Mutating a nanobody against 3-oxoacyl-ACP reductase

Target, 3-oxoacyl-ACP reductase from Verrucomicrobiota: MRFENQVAIVTGAGRGIGHAIAVRLAREGARVACVSRTEKNAEKTADEINAARAGAAKAYVVDVSNHTDVQRIGEQILSDFGRVNILVNNAGVTRAKLRMRLSPGEWGGGG

Starting nanobody, numbered sequentially along the chain: QVQLVESGGGLVQPGRSLRLSCAASGYTFIYFYMAWYRQAPGKQRELVASIFLGEFIYYADSVKGRFTISRDNGKNTVYLQMNSLKPEDTAVYYCNVGAKQYWGQGTQVTVSS

Structure prediction before any mutation:
Amino acid sequence: MRFENQVAIVTGAGRGIGHAIAVRLAREGARVACVSRTEKNAEKTADEINAARAGAAKAYVVDVSNHTDVQRIGEQILSDFGRVNILVNNAGVTRAKLRMRLSPGEWGGGG
Amino acid sequence: QVQLVESGGGLVQPGRSLRLSCAASGYTFIYFYMAWYRQAPGKQRELVASIFLGEFIYYADSVKGRFTISRDNGKNTVYLQMNSLKPEDTAVYYCNVGAKQYWGQGTQVTVSS
Repeated sequence: MRFENQVAIVTGAGRGIGHAIAVRLAREGARVACVSRTEKNAEKTADEINAARAGAAKAYVVDVSNHTDVQRIGEQILSDFGRVNILVNNAGVTRAKLRMRLSPGEWGGGG
Repeated sequence: QVQLVESGGGLVQPGRSLRLSCAASGYTFIYFYMAWYRQAPGKQRELVASIFLGEFIYYADSVKGRFTISRDNGKNTVYLQMNSLKPEDTAVYYCNVGAKQYWGQGTQVTVSS
């Protein structure tokens, strides 16, 4: 598959182009973090992906007014996926090279 | 292997502007979580601004409307544009990546009336 063993973060994944990109990336082998300000929409996209490929997606809700929660969500994404290769956000698609660190218990699980 | 280098600090008069830069190496942190903190003498380090996934931005109330966090796509550099500087903004400014794990050495900003 084109994106086998790759991890993508897709913001706005609950609707429109973000949803379409998330589904397409997952169909082509990626694991997808579906990030949205709306829990229902992000979960719906993740459920759709997981119905076709179990364990391929997970939803995350970001409350921008709560900066501590944003830090916690970042830690969860890195812990759940171990890496980030692709970022799709409102500015477009960006390739990322975020590797896991070897230090246990840190955000350094992001690497 | 993560290295953070801040630059752009200095001495300026009130009402002037400065632009801070944080250059990172070792990881592409520009796509994840990056924050600017500051610490004035005798005070605790405080969060000034943060950017998550290049999109989710937070500002402390004391800097809203005056400071702008940004980054270049494809670069490991993030910026803090500081306009309308006040004496109260005097501090050492630190770049932070990864939940307090990685810090730069800091760059001094002094706003002198």

All structures and outcomes here come from prediction, not measurement, and real binding may differ.

1. Predicted gain, loss or no change from mutating the binder Y to F at position 27, T to I at 28, F to I at 32 and F to L at 56? Result: a large loss. The mutant cannot be placed reliably. In the starting design, CDR1's F32 rests against target L78, L98 and W107, and CDR2's F56 against T11, V35, R37, V62 and V64. Smaller side chains may underfill these mostly nonpolar sites. The starting design remains the running best.

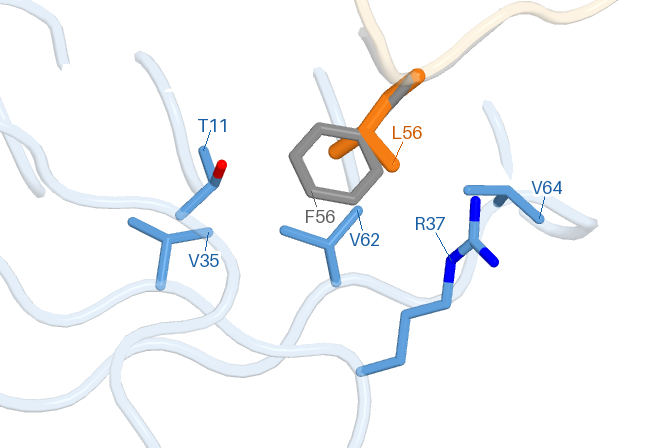
F to L at 56, overlaid on the earlier pose near T11, V35, R37, V62 and V64, with the old side chain gray, the new orange and target residues blue. In every panel, a dashed line is a polar contact in that particular model; the description keeps to bonds found in a majority of the models.

2. Would Y to H at position 31 and Y to R at 58 change predicted binding? Result: yes, it is far weaker. No dependable pose emerges. Binder Y31 lies against target T94 and A96, and Y58 against H67; more polar replacements may suit these contacts poorly.

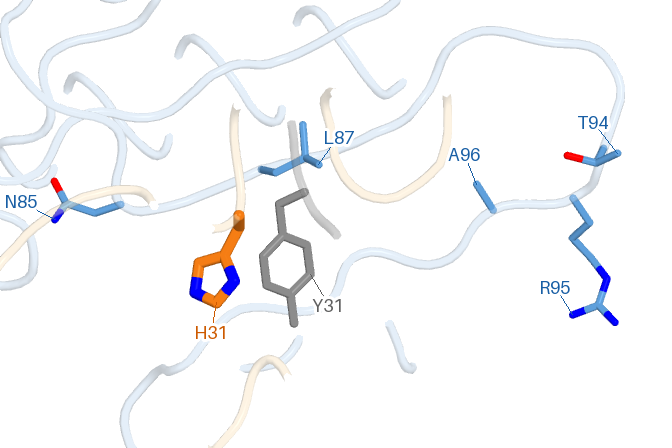
Y to H at 31, with target T94, R95 and A96.

3. Does a mutant with I to L at position 30 and S to F at 50 at least match the running best? Result: yes, it is predicted to surpass it. Position 30 makes no lasting contact either way. In CDR2, however, F50 reaches target V64, H67 and V70, which serine does not, suggesting that the ring fills vacant space. The pose shifts, binder F29 meets target L78, and F56 loses V64. Both mutations carry forward.

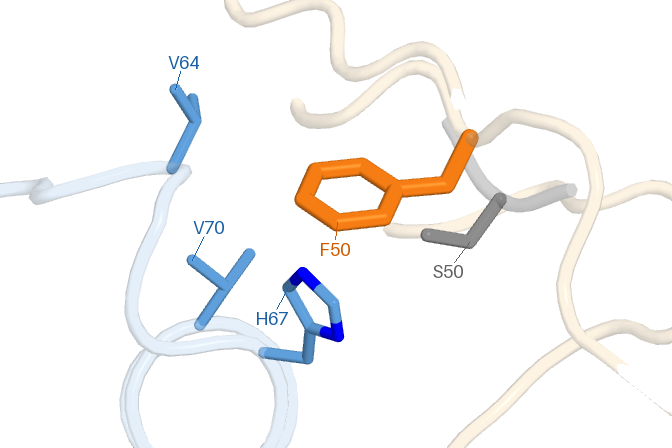
S to F at 50, with target V64, H67 and V70.

4. Predicted gain, loss or no change from F to T at position 56 and Y to S at 58? Result: a large loss. The mutant has no trustworthy placement. Small polar groups probably cannot replace the rings covering target T11, V35, R37 and V62 (from F56) and H67 (from Y58).

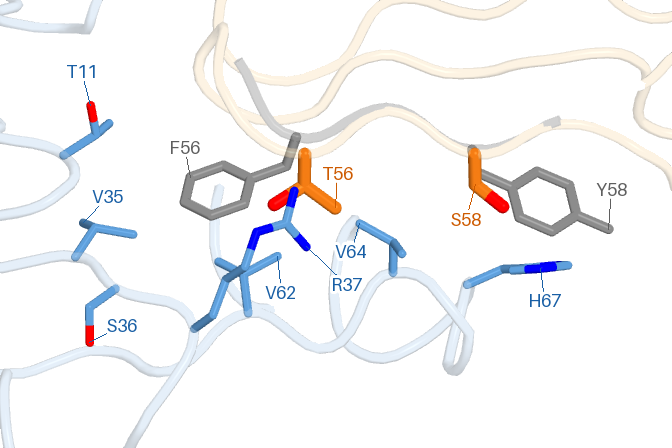
F to T at 56 and Y to S at 58, overlaid on the earlier pose near target T11, V35, R37, V62 and H67.

5. Would G to F at position 26 and F to T at 50 alter predicted binding? Result: yes, it is weaker. Position 26 has no stable contact before or after, while T50 gives up target V64, H67 and V70, the likelier cause. In the shifted pose, binder F32 and Y33 reach target W107 and F56 regains V64, but F29 loses L78.

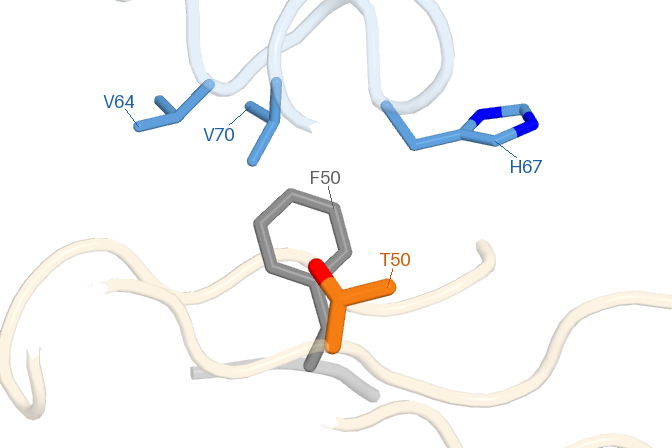
F to T at 50, with target V64, H67 and V70.

6. Is a mutant with G to S at position 26 and F to Y at 56 at least as good as the running best? Result: no, it is predicted to fall far short. Its pose is uncertain. Binder G26 has no regular target partner, so one suspect is the added hydroxyl at 56, which may fit badly beside target V35 and V62. An altered CDR1 backbone could also contribute.

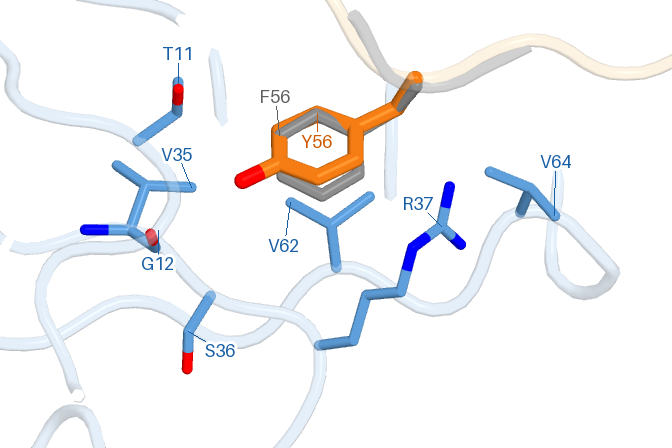
F to Y at 56, overlaid on the earlier pose near target T11, V35, R37 and V62.

7. Predicted gain, loss or no change from Y to I at position 31 and L to K at 53? Result: a large loss. No convincing complex is modelled. Binder Y31 by now lacks lasting contacts, but L53 nestles against target strand residues I9, T11, V35 and L87, and its backbone hydrogen-bonds to N89. Burying a charge there would probably be costly.

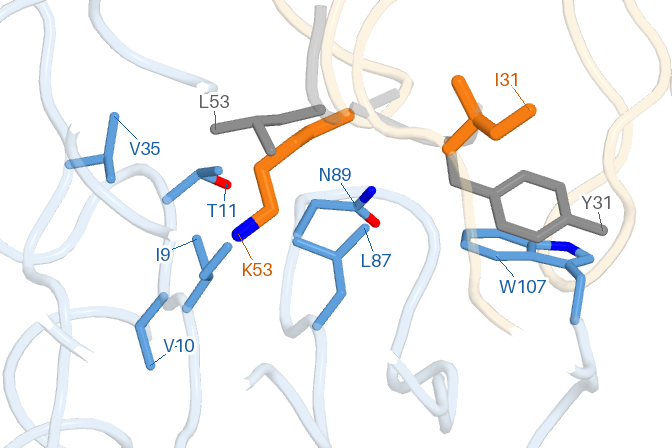
L to K at 53 and Y to I at 31, overlaid on the earlier pose with target I9, T11, V35, L87 and W107.

8. Would Y to L at position 31 and F to Y at 50 make a difference to predicted binding? Result: yes, it is stronger. Binder Y50 keeps the contacts with target V64, H67 and V70 and adds a hydrogen bond to the V64 backbone, a plausible source of the gain. Position 31 still makes no consistent contact. The pose shifts and binder F56 recovers V64. Both mutations join the running best.

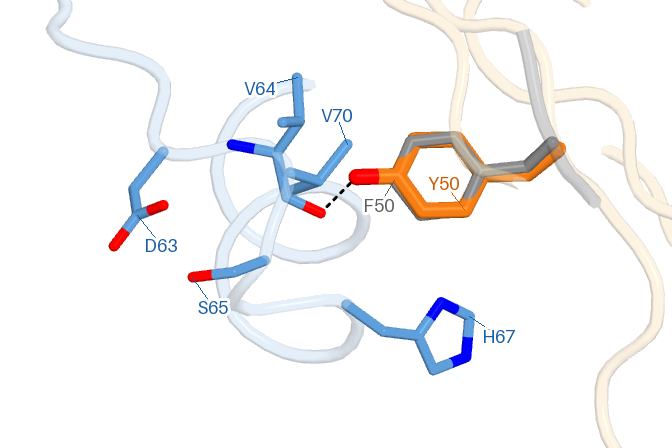
F to Y at 50, with target V64, H67 and V70.

9. Does a mutant with F to Y at position 29, F to M at 32, G to Y at 54 and Y to W at 102 hold its own against the running best? Result: yes, it is predicted to surpass it by far. In a shifted pose, binder Y29 trades target L78 and L98 for K97, R99, L102 and E106, hydrogen-bonding to E106. M32 keeps phenylalanine's contacts with I9, G74 and V84 and adds L78, L98, R99 and M100, plus a backbone-to-backbone hydrogen bond with R99. Its flexibility may help it fit between helix and loop. Y54 reaches target L87, and W102 in CDR3 meets target W107. Binder V2 and Y27 also gain target L102, and L30 gains A96. All four mutations carry forward, with no way to divide the credit.

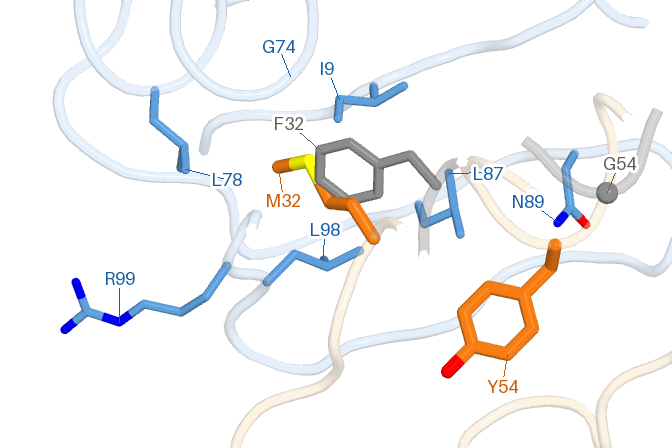
F to M at 32 and G to Y at 54, with target I9, G74, L78, L87, L98 and R99.

10. Predicted gain, loss or no change from Y to N at position 29 and L to Y at 53? Result: a large loss. The binder cannot be positioned with confidence. Asparagine may be too short to reproduce Y29's packing and its bond to target E106, while tyrosine may crowd the site formed by target I9, T11, V35 and L87.

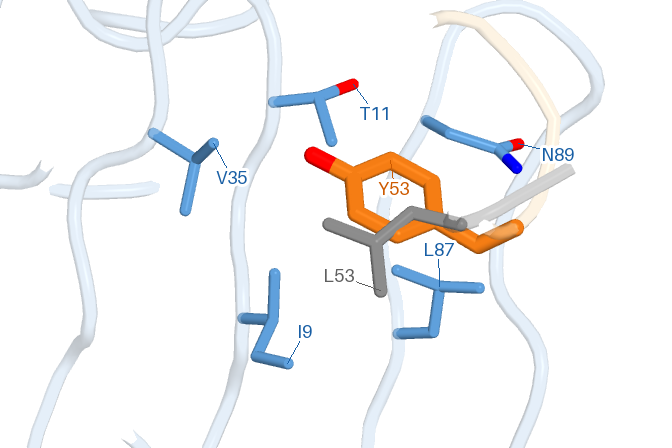
L to Y at 53, overlaid on the earlier pose near target I9, T11, V35 and L87.

11. Would Y to F at position 33 and Y to G at 58 change predicted binding? Result: yes, it is much weaker. Binder F33 still touches target Q71 but lacks the hydroxyl to hydrogen-bond with it, and swaps M100 for V70. G58 loses target S65 and only grazes V64. As the pose moves, binder Y29 leaves target K97 and R99, and V2 leaves L102.

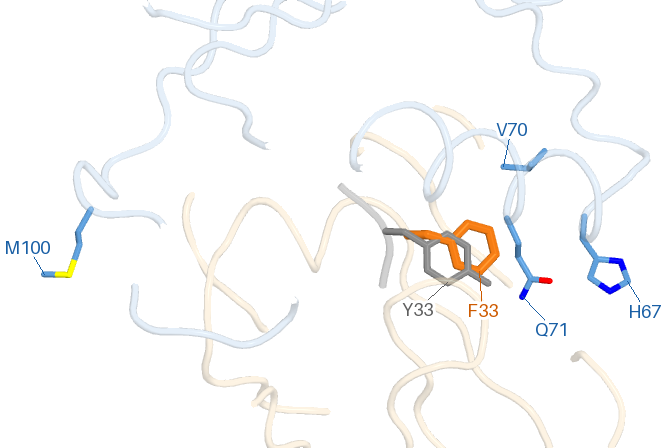
Y to F at 33, with target V70, Q71 and M100.

12. Is a mutant with M to W at position 32 and Y to A at 50 at least equal to the running best? Result: no, it is predicted to fall far below it. No reliable pose is found. Rigid tryptophan may not fit where methionine lies among target G74, L78 and L98, and alanine offers neither the ring nor the hydroxyl that engage target V64.

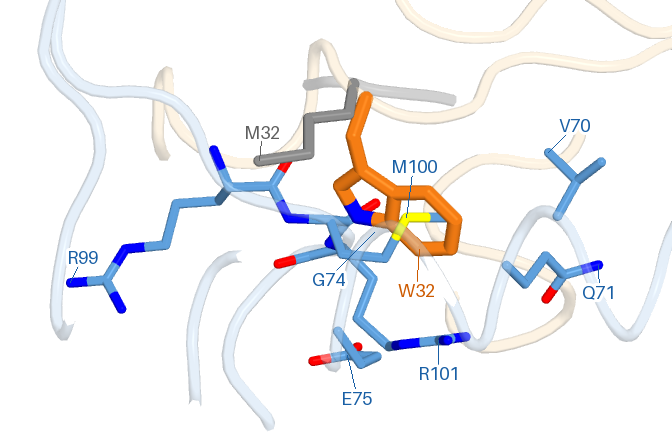
M to W at 32, overlaid on the earlier pose near target G74, R99 and M100.

13. Predicted gain, loss or no change from L to M at position 53 and Y to W at 58? Result: a large loss. Binder M53 keeps target I9 and T11 but loses V35, L87 and the bond to N89, suggesting that leucine's branched shape matters. W58 touches target V64 instead of S65. Although binder L30 gains target L98, the Y29 bond to E106 and the Y33 bond to Q71 disappear.

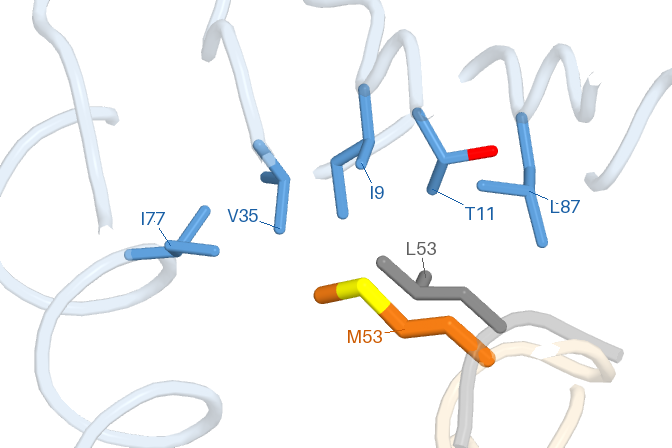
L to M at 53, with target I9, T11, V35 and L87.

14. Would Y to I at position 29, L to M at 31, Y to D at 50 and Y to S at 54 alter predicted binding? Result: yes, it is far weaker. The placement becomes unreliable. Three binder rings go at once, including those bonded to target E106 and V64, and D50 brings a charge to a largely nonpolar patch. L31, which now touches target R101 and L102, also changes, so no single cause stands out.

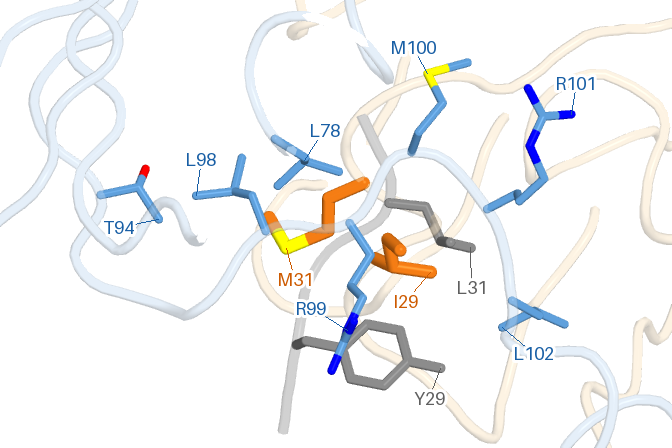
Y to I at 29 and L to M at 31, overlaid on the earlier pose near target L98, R99, R101 and L102.

15. Does a mutant with Y to R at position 27, Y to W at 50, I to V at 57 and V to P at 97 keep up with the running best? Result: no, it is predicted to fall far short. Binder W50 retains its packing and hydrogen-bonds to target H67 instead of V64, while V57 loses only glancing contacts. More damaging, perhaps, R27 loses target L102, and P97 in CDR3 loses L102 and W107. In the shifted pose, binder Y58 gains target H67, but V2 leaves L102 and Y29 leaves K97 and R99.

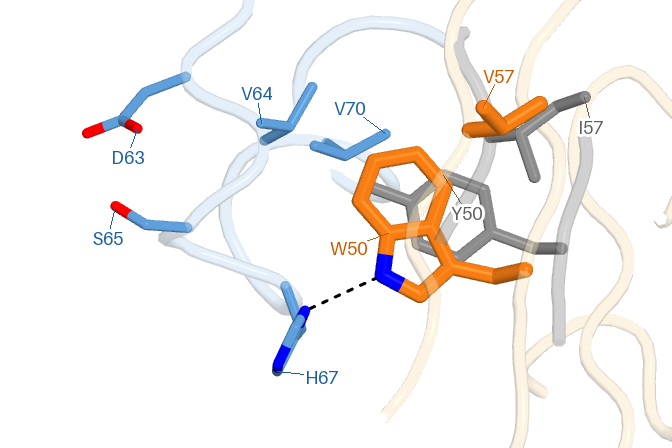
Y to W at 50 and I to V at 57, with target V64, H67 and V70.

16. Predicted gain, loss or no change from L to K at position 31 and W to T at 102? Result: a large loss. Binder K31 drops target R101 and L102, possibly repelled by the arginine, and the smaller T102 no longer reaches target W107. The pose shifts, pulling binder V2 and Y27 off target L102, and Y29 off K97.

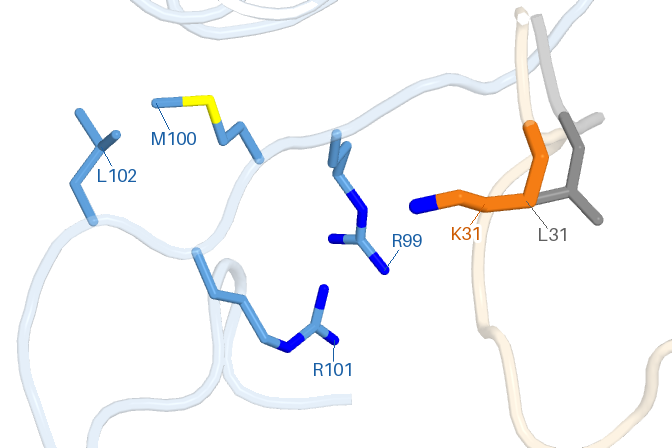
L to K at 31, with target R99, M100, R101 and L102.

The best design is mutant 9, which also carries the mutations of mutants 3 and 8 and is predicted to bind far better than the start: QVQLVESGGGLVQPGRSLRLSCAASGYTYLLMYMAWYRQAPGKQRELVAYIFLYEFIYYADSVKGRFTISRDNGKNTVYLQMNSLKPEDTAVYYCNVGAKQWWGQGTQVTVSS

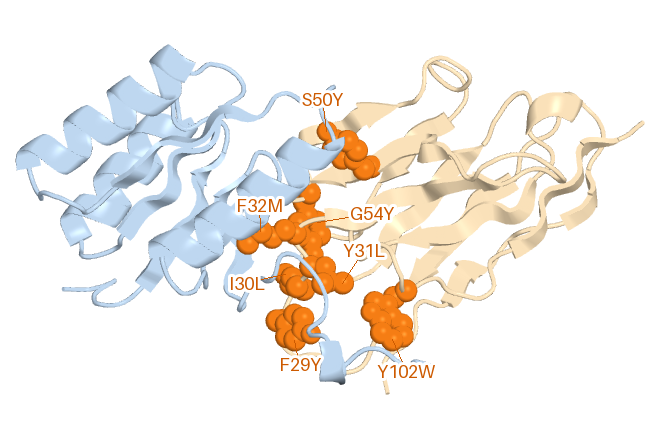
The final complex, with the target pale blue, the binder pale orange and side chains that differ from the start as orange spheres.

What does this target want? Every mutant combines mutations, so preferences at single positions are inferences. The predictions favor close nonpolar packing from CDR2: branched L53 against the target strands at I9, T11, V35 and L87, F56 beside V35 and V62, and F52 against V70, I73 and G74. They favor tyrosine where a ring can both pack and hydrogen-bond, with binder Y50 at target V64, Y33 at Q71 and Y29 at E106. Along the target's stretch from L98 to W107, they favor flexible, nonpolar M32 and hydrophobic support from binder Y27, L31, V97 and W102.

The predictions argue against small side chains at binder position 50, positive charges at 27, 31 or 53, tryptophan at 32, and even conservative replacements of Y33, L53 or F56. Every mutant that replaces binder Y58 also fares far worse, so it is best kept.